Researcher: The target is the phosphocarrier protein HPr from Actinomycetota: MPERRVTIGSTVGLHARPASIFVKAAAASPVPVTIGRPGGGQVDARSILAVLALGARYGEEVVLRAEGDGADSVLEELASLLAQDLDADR

The starting antibody Fv, with heavy (H:) and light (L:) chains each numbered sequentially, is: VH: QVQLVQSGAEVKKPGASVKVSCKAFGYTSTAHFIHWVRQAPGQGLEWVGSIIPTVGETKYAQKFQGRVTMTRDTSISTAYMELSRLRSDDTAVYYCARLVFKNSHLVFDVWGQGTMVTVSS VL: DIQMTQSPSSVSASVGDRVTIACRASQDISNNLNWYQQRPGKAPQLLIYAASTLQSGVPSRFSGSGSGTDFTLTINSLQPEDFATYYCQQSKFLQYTFGGGTKLEIK

Co-folded model of the target and the binder:
């Protein structure tokens, strides 16, 4: 199963607006995506509640997983999103 | 192979607006993360902002807040940057570039050819 | 904003020389430092990412080193096609910022 590890770049962590942007992008993806902590359980990246409950903070590593056609491309795009500071330009 | 092709050079007067286009060729995923970087004549590179085409979310450098608008038309794989209330110090080449996640790092791996915008009275 | 300071601003060197270009970040960026080469009249091209990893197709005479705040691009055995301007760029914090550039002129 393809996966990508990424360090959370949003200084506020994966909360509020960064989490909302990520979940919207995951929902637009052609394949299902999951997210979790290294060694932890994976949650549905399309669920805002599940992503918020994950509680990933700035500088913490997360693991994205996906299967199906285009999974590698989707994972690269979503990892790029998580690595950026999504709230810095507000 | 991924290519970014930009609209042609523009000459504008102070106070006007300019809209530059950036069309992606190759894979549709390359239209997701378009960033704009400018370079004044004889000077360095300056990040202007970005758009996430799938969701329409934008980020702008503080310097350009209120003057720049980035949009997209996903049906033709094209991103746009509009800069308003132009001044002479907005004279620059404007590049679009793709930001990708490569081996756990963010890089600008593909650049458009640049669009010269000249602002003169 | 993270300030990226490059030195020198220009350098003249001969074919076969070793050239070193420095880049300093105003804050710790770990290894989130990219180098771009820009030939006259052309768009920048990715040369090195993650401080020291060569982009595919980049000759081995290019190398990058450093971490934290101090970074170096080295060109061993300078070639005529290396005439260009080189930019470092930090990718850890928005706004993404570039160094002021180093113009390499070949004698």
């Amino acid at each position: 199963m393809p996966e990508r590890r990424v360090t959370i770049g949003s200084t506020v962590g994966l909360h509020a607006r960064p989490a909302s942007i990520f979940v919207k992008a995951a929902a637009a993806s052609p394949v299902p995506v999951t997210i979790g902590r290294p060694g932890g359980g994976q949650v549905d990246a399309r669920s805002i509640l599940a992503v918020l409950a994950l509680g990933a903070r700035y500088g913490e590593e997360v693991v994205l997983r996906a299967e199906g056609d285009g999974a590698d491309s989707v994972l690269e795009e979503l990892a790029s999103l998580l690595a950026q500071d999504l709230d810095a330009d507000r | 192979q991924v290519q970014l092709v930009q609209s042609g050079a523009e000459v504008k007067k102070p106070g006007a607006s300019v809209k530059v286009s950036c069309k992606a060729f190759g894979y549709t995923s390359t239209a997701h993360f378009i960033h704009w970087v400018r370079q004044a004549p004889g000077q360095g590179l300056e990040w202007v902002g970005s758009i996430i085409p799938t969701v329409g979310e934008t980020k702008y450098a503080q310097k350009f807040q209120g003057r720049v608008t980035m949009t997209r038309d996903t049906s033709i794989s094209t991103a746009y940057m509009e800069l308003s209330r132009l001044r002479s110090d907005d004279t620059a080449v404007y590049y679009c570039a793709r930001l990708v996640f490569k081996n756990s790092h963010l890089v600008f791996d593909v650049w458009g050819q640049g669009t010269m915008v000249t602002v003169s009275s | 904003d993270i300030q990226m300071t490059q030195s020198p601003s220009s350098v003249s060197a001969s074919v076969g020389d070793r050239v070193t270009i420095a880049c300093r970040a105003s804050q710790d960026i770990s290894n989130n430092l990219n180098w771009y080469q820009q030939r006259p009249g052309k768009a920048p091209q990715l040369l090195i990412y993650a401080a020291s990893t060569l982009q595919s197709g980049v000759p081995s005479r290019f190398s990058g080193s450093g971490s934290g705040t101090d970074f170096t691009l080295t060109i061993n055995s300078l070639q005529p096609e290396d005439f260009a301007t080189y930019y470092c760029q930090q990718s850890k914090f928005l706004q993404y910022t570039f160094g002021g550039g180093t113009k390499l002129e070949i004698k």

Modeller: Every structure and binding outcome here is a computational prediction, not a measurement.

Researcher: H:Phe33 rests against target Leu81, and H:Val55 against target Lys24 and Ala25. How does binding shift, if at all, with H:F33D and H:V55T?

Modeller: It shifts downward in the prediction, and no reliable pose emerges. Both substitutions add polarity to packing contacts, which may explain the loss.

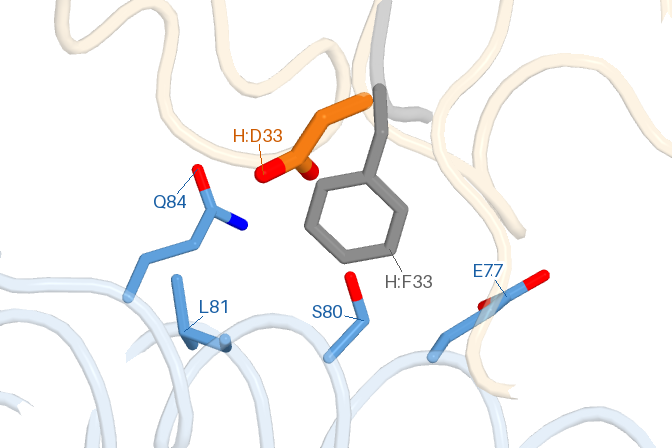
H:F33D overlaid on the earlier pose, with the old side chain gray, the new one orange, and target Glu77, Ser80, Leu81 and Gln84 blue. Only one of the repeated predictions is pictured each time, with dashes for its possible hydrogen bonds; a bond that most other predictions lack is treated as absent in the text.

Researcher: H:His32 touches target Glu77, beside H:Phe33 on target Leu81. What consequence do H:H32R and H:F33Y have?

Modeller: Predicted binding becomes weaker, with uncertain docking. The longer arginine or the added hydroxyl may fit poorly.

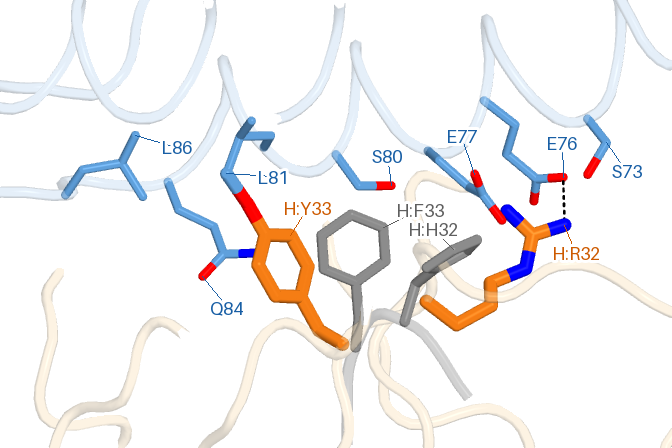
H:H32R and H:F33Y near target Glu76, Glu77, Leu81 and Gln84.

Researcher: H:Val100 grazes target Ser80, and H:Ser104 target Arg5. Does binding drop with H:V100Q and H:S104N?

Modeller: No, it is predicted to climb, and this becomes the working design. H:Gln100 hydrogen-bonds to target Glu76, and H:Asn104 to the backbone and side chain of target Thr7. The longer amides probably reach new partners, though their separate contributions are unknown.

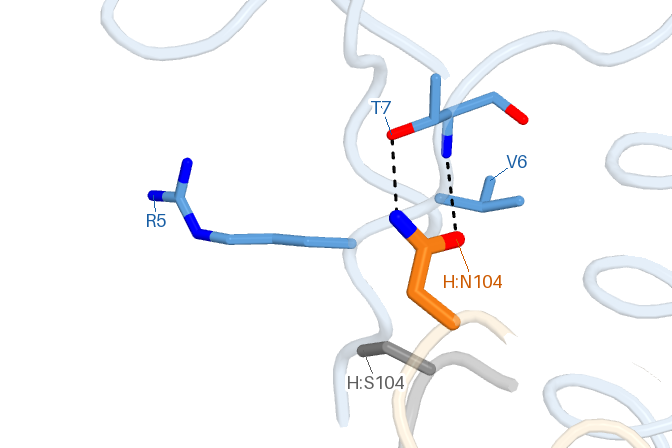
H:S104N beside target Arg5, Val6 and Thr7.

Researcher: H:Glu57 forms a salt bridge with target Arg17, while H:Phe101 covers target Val6, Ala79, Ser80 and Ala83. What would you expect H:E57D and H:F101L to do?

Modeller: Probably nothing to predicted binding, so neither is kept. Aspartate preserves the bridge and leucine covers the same patch, suggesting that similar chemistry suffices. Elsewhere, H:His35 gains a hydrogen bond to target Gln84, while H:Asn104 loses its bond to the target backbone.

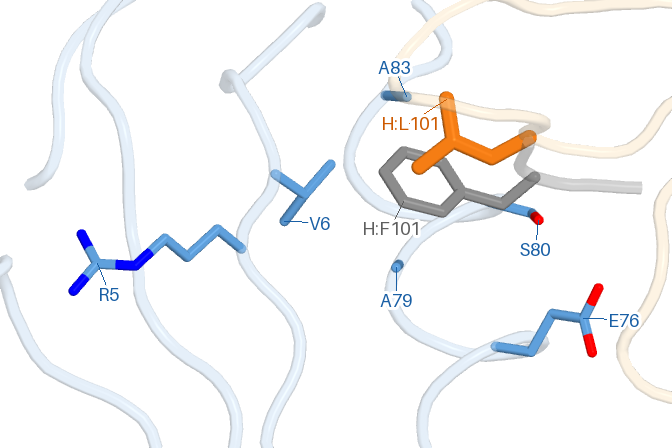
H:F101L among target Val6, Ala79, Ser80 and Ala83.

Researcher: H:Ser29 hydrogen-bonds to target Glu77, and L:Tyr96 brushes target Gln84. If the working design acquires H:S29F and L:Y96Q, which way does binding move?

Modeller: Sharply upward in the prediction, and both are carried forward. Neither new residue holds a steady target contact, but H:Thr28 and H:Ala31 now engage target Ser73. The benefit may be indirect, through a repositioned first heavy-chain loop.

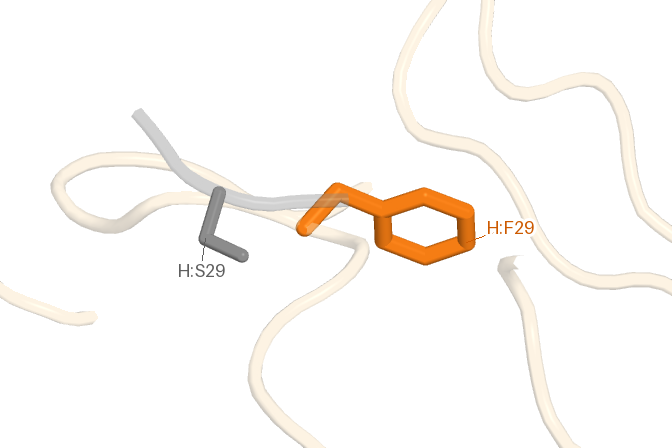
H:S29F, with the old binder overlaid on the new pose and no target residue close enough to draw.

Researcher: H:Leu99 lightly touches target Glu76 and Gln84, while H:Asn104 meets target Val6 and Thr7. Is the variant with H:L99E and H:N104Y stronger or weaker?

Modeller: Much weaker, as modelled, with no dependable pose. Glutamate could repel target Glu76, and tyrosine probably cannot reproduce the amide's hydrogen bonds.

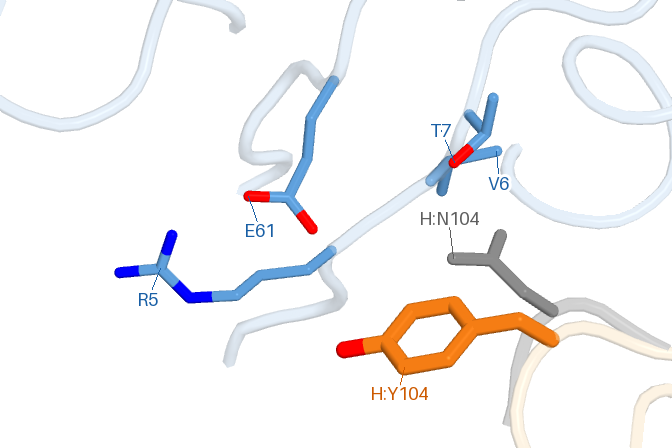
H:N104Y overlaid on the earlier pose near target Arg5, Val6, Thr7 and Glu61.

Researcher: H:Lys59 pairs with target Asp89, and H:Leu106 lies against target Ser80, Ala83 and Gln84. How does binding shift with H:K59I and H:L106K?

Modeller: Predicted binding shifts far downward, and the pose is unresolved. Removing a salt bridge and putting a charge into a packed site could both contribute.

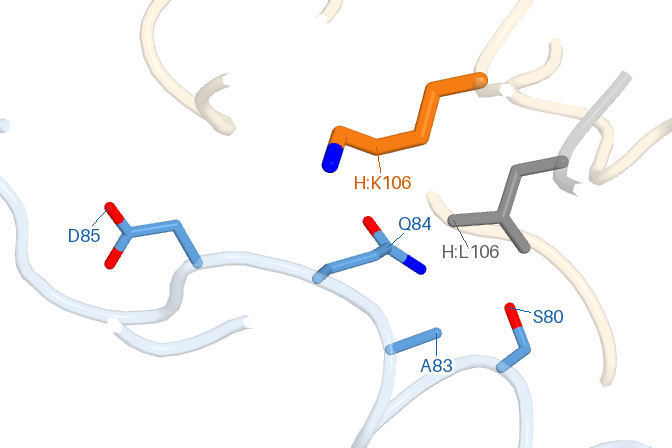
H:L106K beside target Ser80, Ala83, Gln84 and Asp85.

Researcher: H:Thr54 sits against target Glu77 and hydrogen-bonds to it. What follows from H:T54Q?

Modeller: Computed binding becomes much weaker. Glutamine touches target Glu77 and Ala28 but loses the hydrogen bond. Threonine's short side chain apparently holds its hydroxyl at a suitable distance.

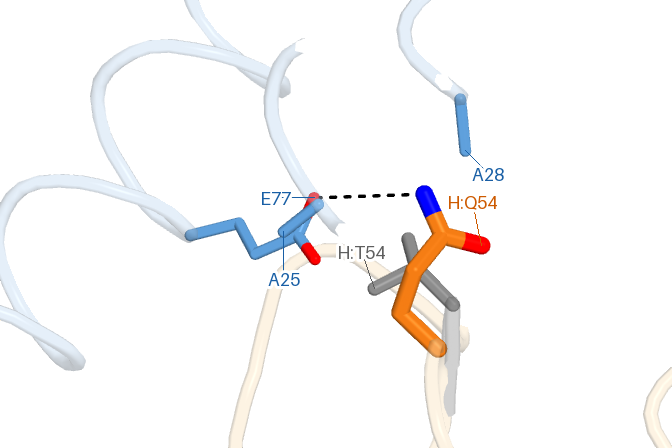
H:T54Q near target Ala25, Ala28 and Glu77.

Researcher: H:Phe33 now contacts target Ser80, Leu81 and Gln84. Judge H:F33W: does binding drop?

Modeller: Yes, it is predicted to drop steeply, leaving no convincing pose. Tryptophan is still aromatic, so its larger ring is the likely difficulty.

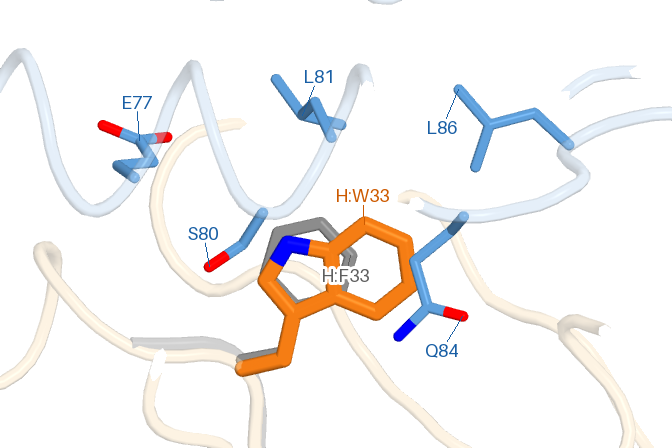
H:F33W among target Ser80, Leu81, Gln84 and Leu86.

Researcher: H:Leu99 skims target Glu76 and Gln84, and L:Phe93 target Asp85. What would you expect from H:L99E with L:F93N?

Modeller: Probably much weaker binding, and the modelled docking is uncertain. Both variants containing H:L99E fare badly, consistent with an unwelcome charge, but neither isolates it.

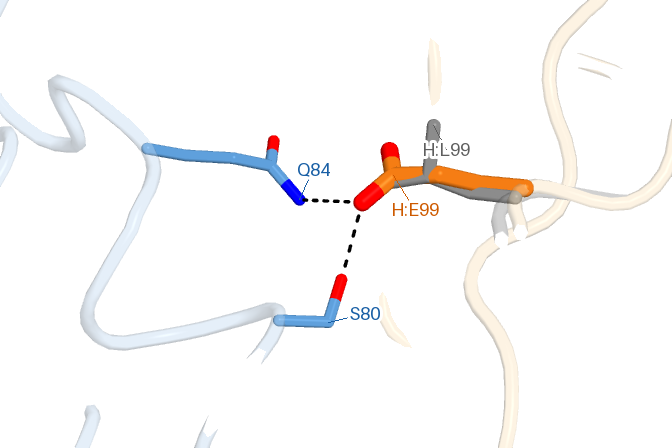
H:L99E beside target Ser80 and Gln84.

Researcher: H:Lys59 bridges to target Asp89, and H:Asn104 bonds to target Thr7. Which way would H:K59V and H:N104H move binding?

Modeller: Far downward, by prediction. Valine only grazes target Asp89, while histidine leaves target Thr7 for the backbone of Arg5. The lost polar contacts probably outweigh the gains, which include a salt bridge from H:Glu57 to target Lys24.

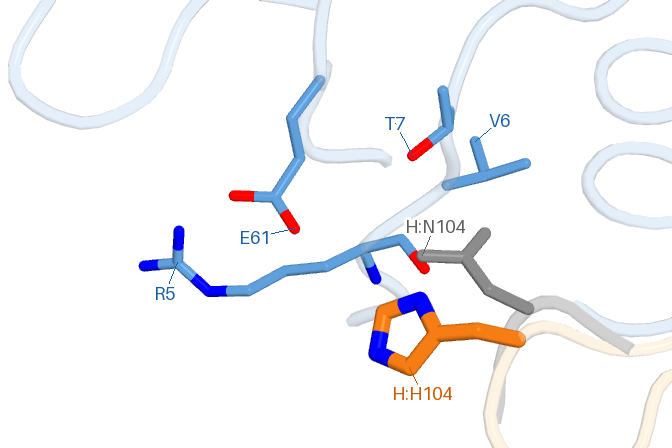
H:N104H near target Arg5, Val6, Thr7 and Glu61.

Researcher: H:Ala31 nestles against target Ser73 and Glu76, with a backbone hydrogen bond to Glu77. L:Leu94 brushes target Gln84. Do H:A31K and L:L94Y make a stronger or weaker binder?

Modeller: A far weaker one in the prediction, without a settled pose. Lysine may be too long for this close approach despite the nearby acids, though the tyrosine could also interfere.

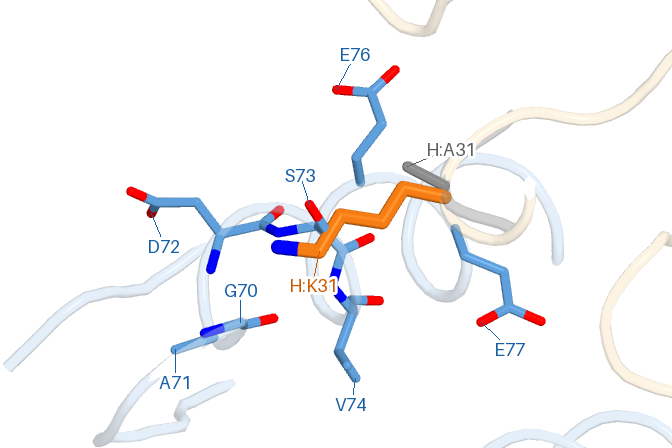
H:A31K overlaid on the earlier pose near target Ser73, Glu76 and Glu77.

Researcher: At that same alanine, how does binding shift with H:A31S?

Modeller: Predicted binding doesn't shift appreciably, so alanine stays. Serine keeps the same contacts, probably because it is also small. New light-chain backbone bonds to target Asp85 bring no evident advantage.

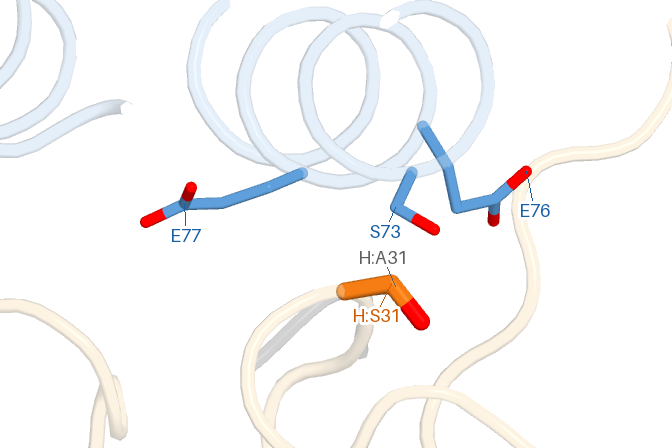
H:A31S beside target Ser73, Glu76 and Glu77.

Researcher: H:Ala31 and H:Phe33 both lean on the target helix containing Glu76 and Leu81. What consequence do H:A31K and H:F33S have?

Modeller: Modelled binding becomes much weaker, and no clear pose forms. The pair plausibly crowds one site while leaving a gap at the other.

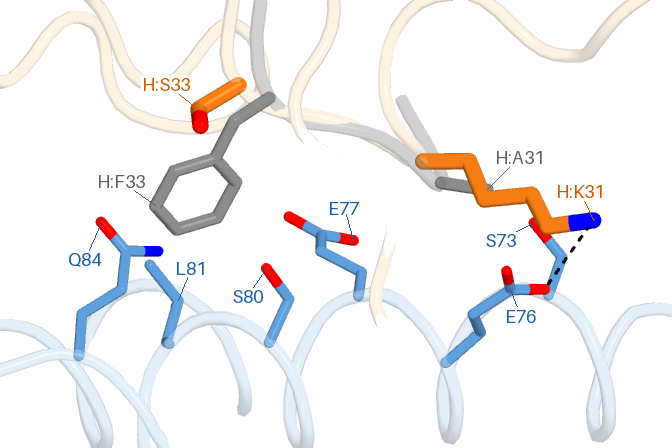
H:A31K and H:F33S along target Ser73, Glu76, Ser80 and Leu81.

Researcher: H:Leu99 and H:Gln100 make only glancing contact with target Glu76, the leucine also with target Gln84. Does binding drop with H:L99S and H:Q100N?

Modeller: Yes, the computed drop is large, with no trustworthy pose. Such light contacts don't explain it; these residues may support the shape of their loop.

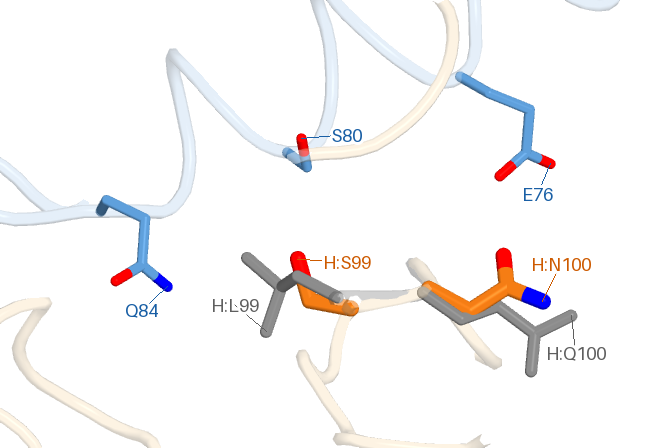
H:L99S and H:Q100N near target Glu76, Ser80 and Gln84.

Researcher: H:Glu57 pairs with target Arg17 and touches Ile21, while L:Leu94 just reaches target Gln84. What would you expect H:E57R and L:L94M to do to binding?

Modeller: Probably weaken it, the prediction says. Methionine settles against target Gln84, and arginine still touches target Ile21 but puts its positive charge near Arg17. Repulsion in place of a salt bridge is the likely cost.

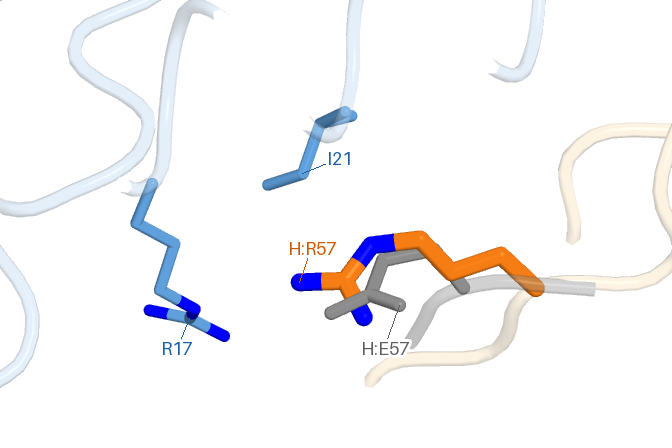
H:E57R beside target Arg17 and Ile21.

Researcher: H:Val55 rests on target Lys24 and Ala25. If the working design acquires H:V55D, where does binding move?

Modeller: Steeply downward, as predicted, with the pose undetermined. Despite the lysine's charge, this spot seems to favor nonpolar packing, which also fits the earlier variant containing H:V55T.

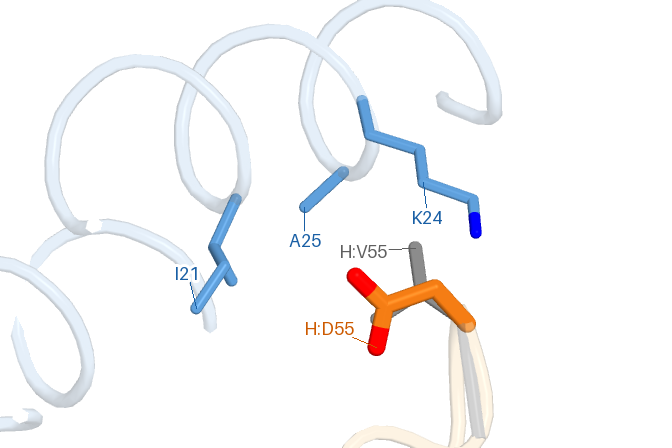
H:V55D overlaid on the earlier pose near target Ile21, Lys24 and Ala25.

Researcher: L:Gln96 has no lasting target contact. Is the L:Q96Y variant stronger or weaker than the working design?

Modeller: Stronger in the prediction, and it is kept. The restored tyrosine hydrogen-bonds to target Gln84, probably helped by its reach, and H:Lys59 bonds to the backbone of target Ala88. This points to H:S29F as the source of the earlier paired gain.

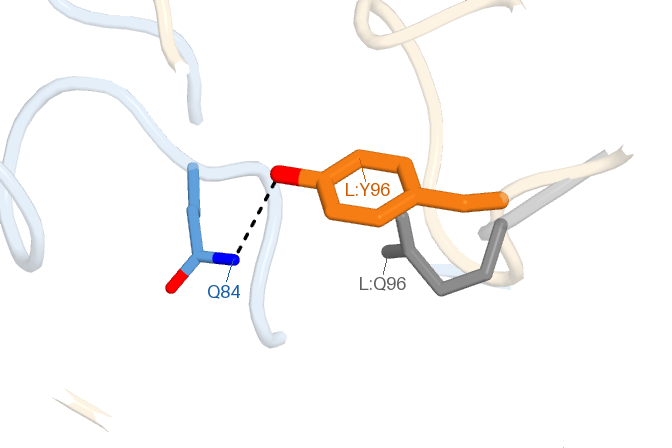
L:Q96Y beside target Gln84.

Researcher: Which design ranks best overall?

Modeller: The one carrying H:S29F, H:V100Q and H:S104N, predicted to bind far better than the start: VH: QVQLVQSGAEVKKPGASVKVSCKAFGYTFTAHFIHWVRQAPGQGLEWVGSIIPTVGETKYAQKFQGRVTMTRDTSISTAYMELSRLRSDDTAVYYCARLQFKNNHLVFDVWGQGTMVTVSS VL: DIQMTQSPSSVSASVGDRVTIACRASQDISNNLNWYQQRPGKAPQLLIYAASTLQSGVPSRFSGSGSGTDFTLTINSLQPEDFATYYCQQSKFLQYTFGGGTKLEIK

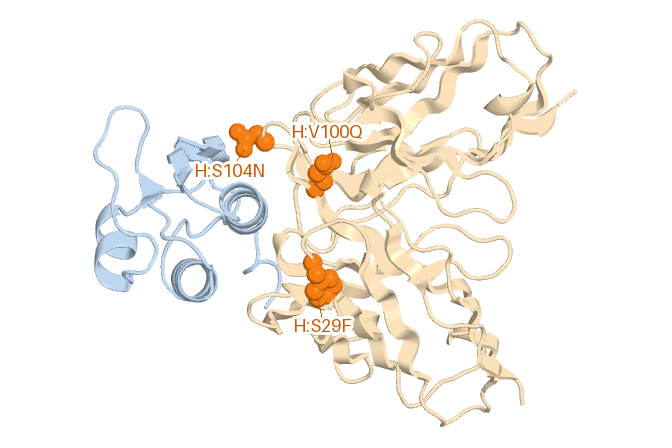
The final complex, with the target pale blue, the binder pale orange and side chains differing from the start as orange spheres.

Researcher: What does this target want from a binder?

Modeller: The predictions favor a close fit along target Ser73 to Gln84: a small residue at H:31, phenylalanine at H:33, and hydrophobic side chains at H:101 and H:106. They favor hydrogen bonds from H:Thr28, H:Thr54, H:Asn104 and L:Tyr96 to target Ser73, Glu77, Thr7 and Gln84, respectively. The target helix spanning Arg17 to Ala25 suits an acid at H:57 and a nonpolar residue at H:55. H:Phe29 appears to help indirectly, while the case for keeping H:Lys59, H:Leu99 and H:Gln100, like that for H:Asn104 and H:Leu106, comes from paired substitutions.

They disfavor extra bulk at H:33, a longer side chain at H:54 and an acid at H:55. Less certainly, they also argue against positive charge at H:31, H:57 or H:106, an acid at H:99 and aromatic rings at H:104.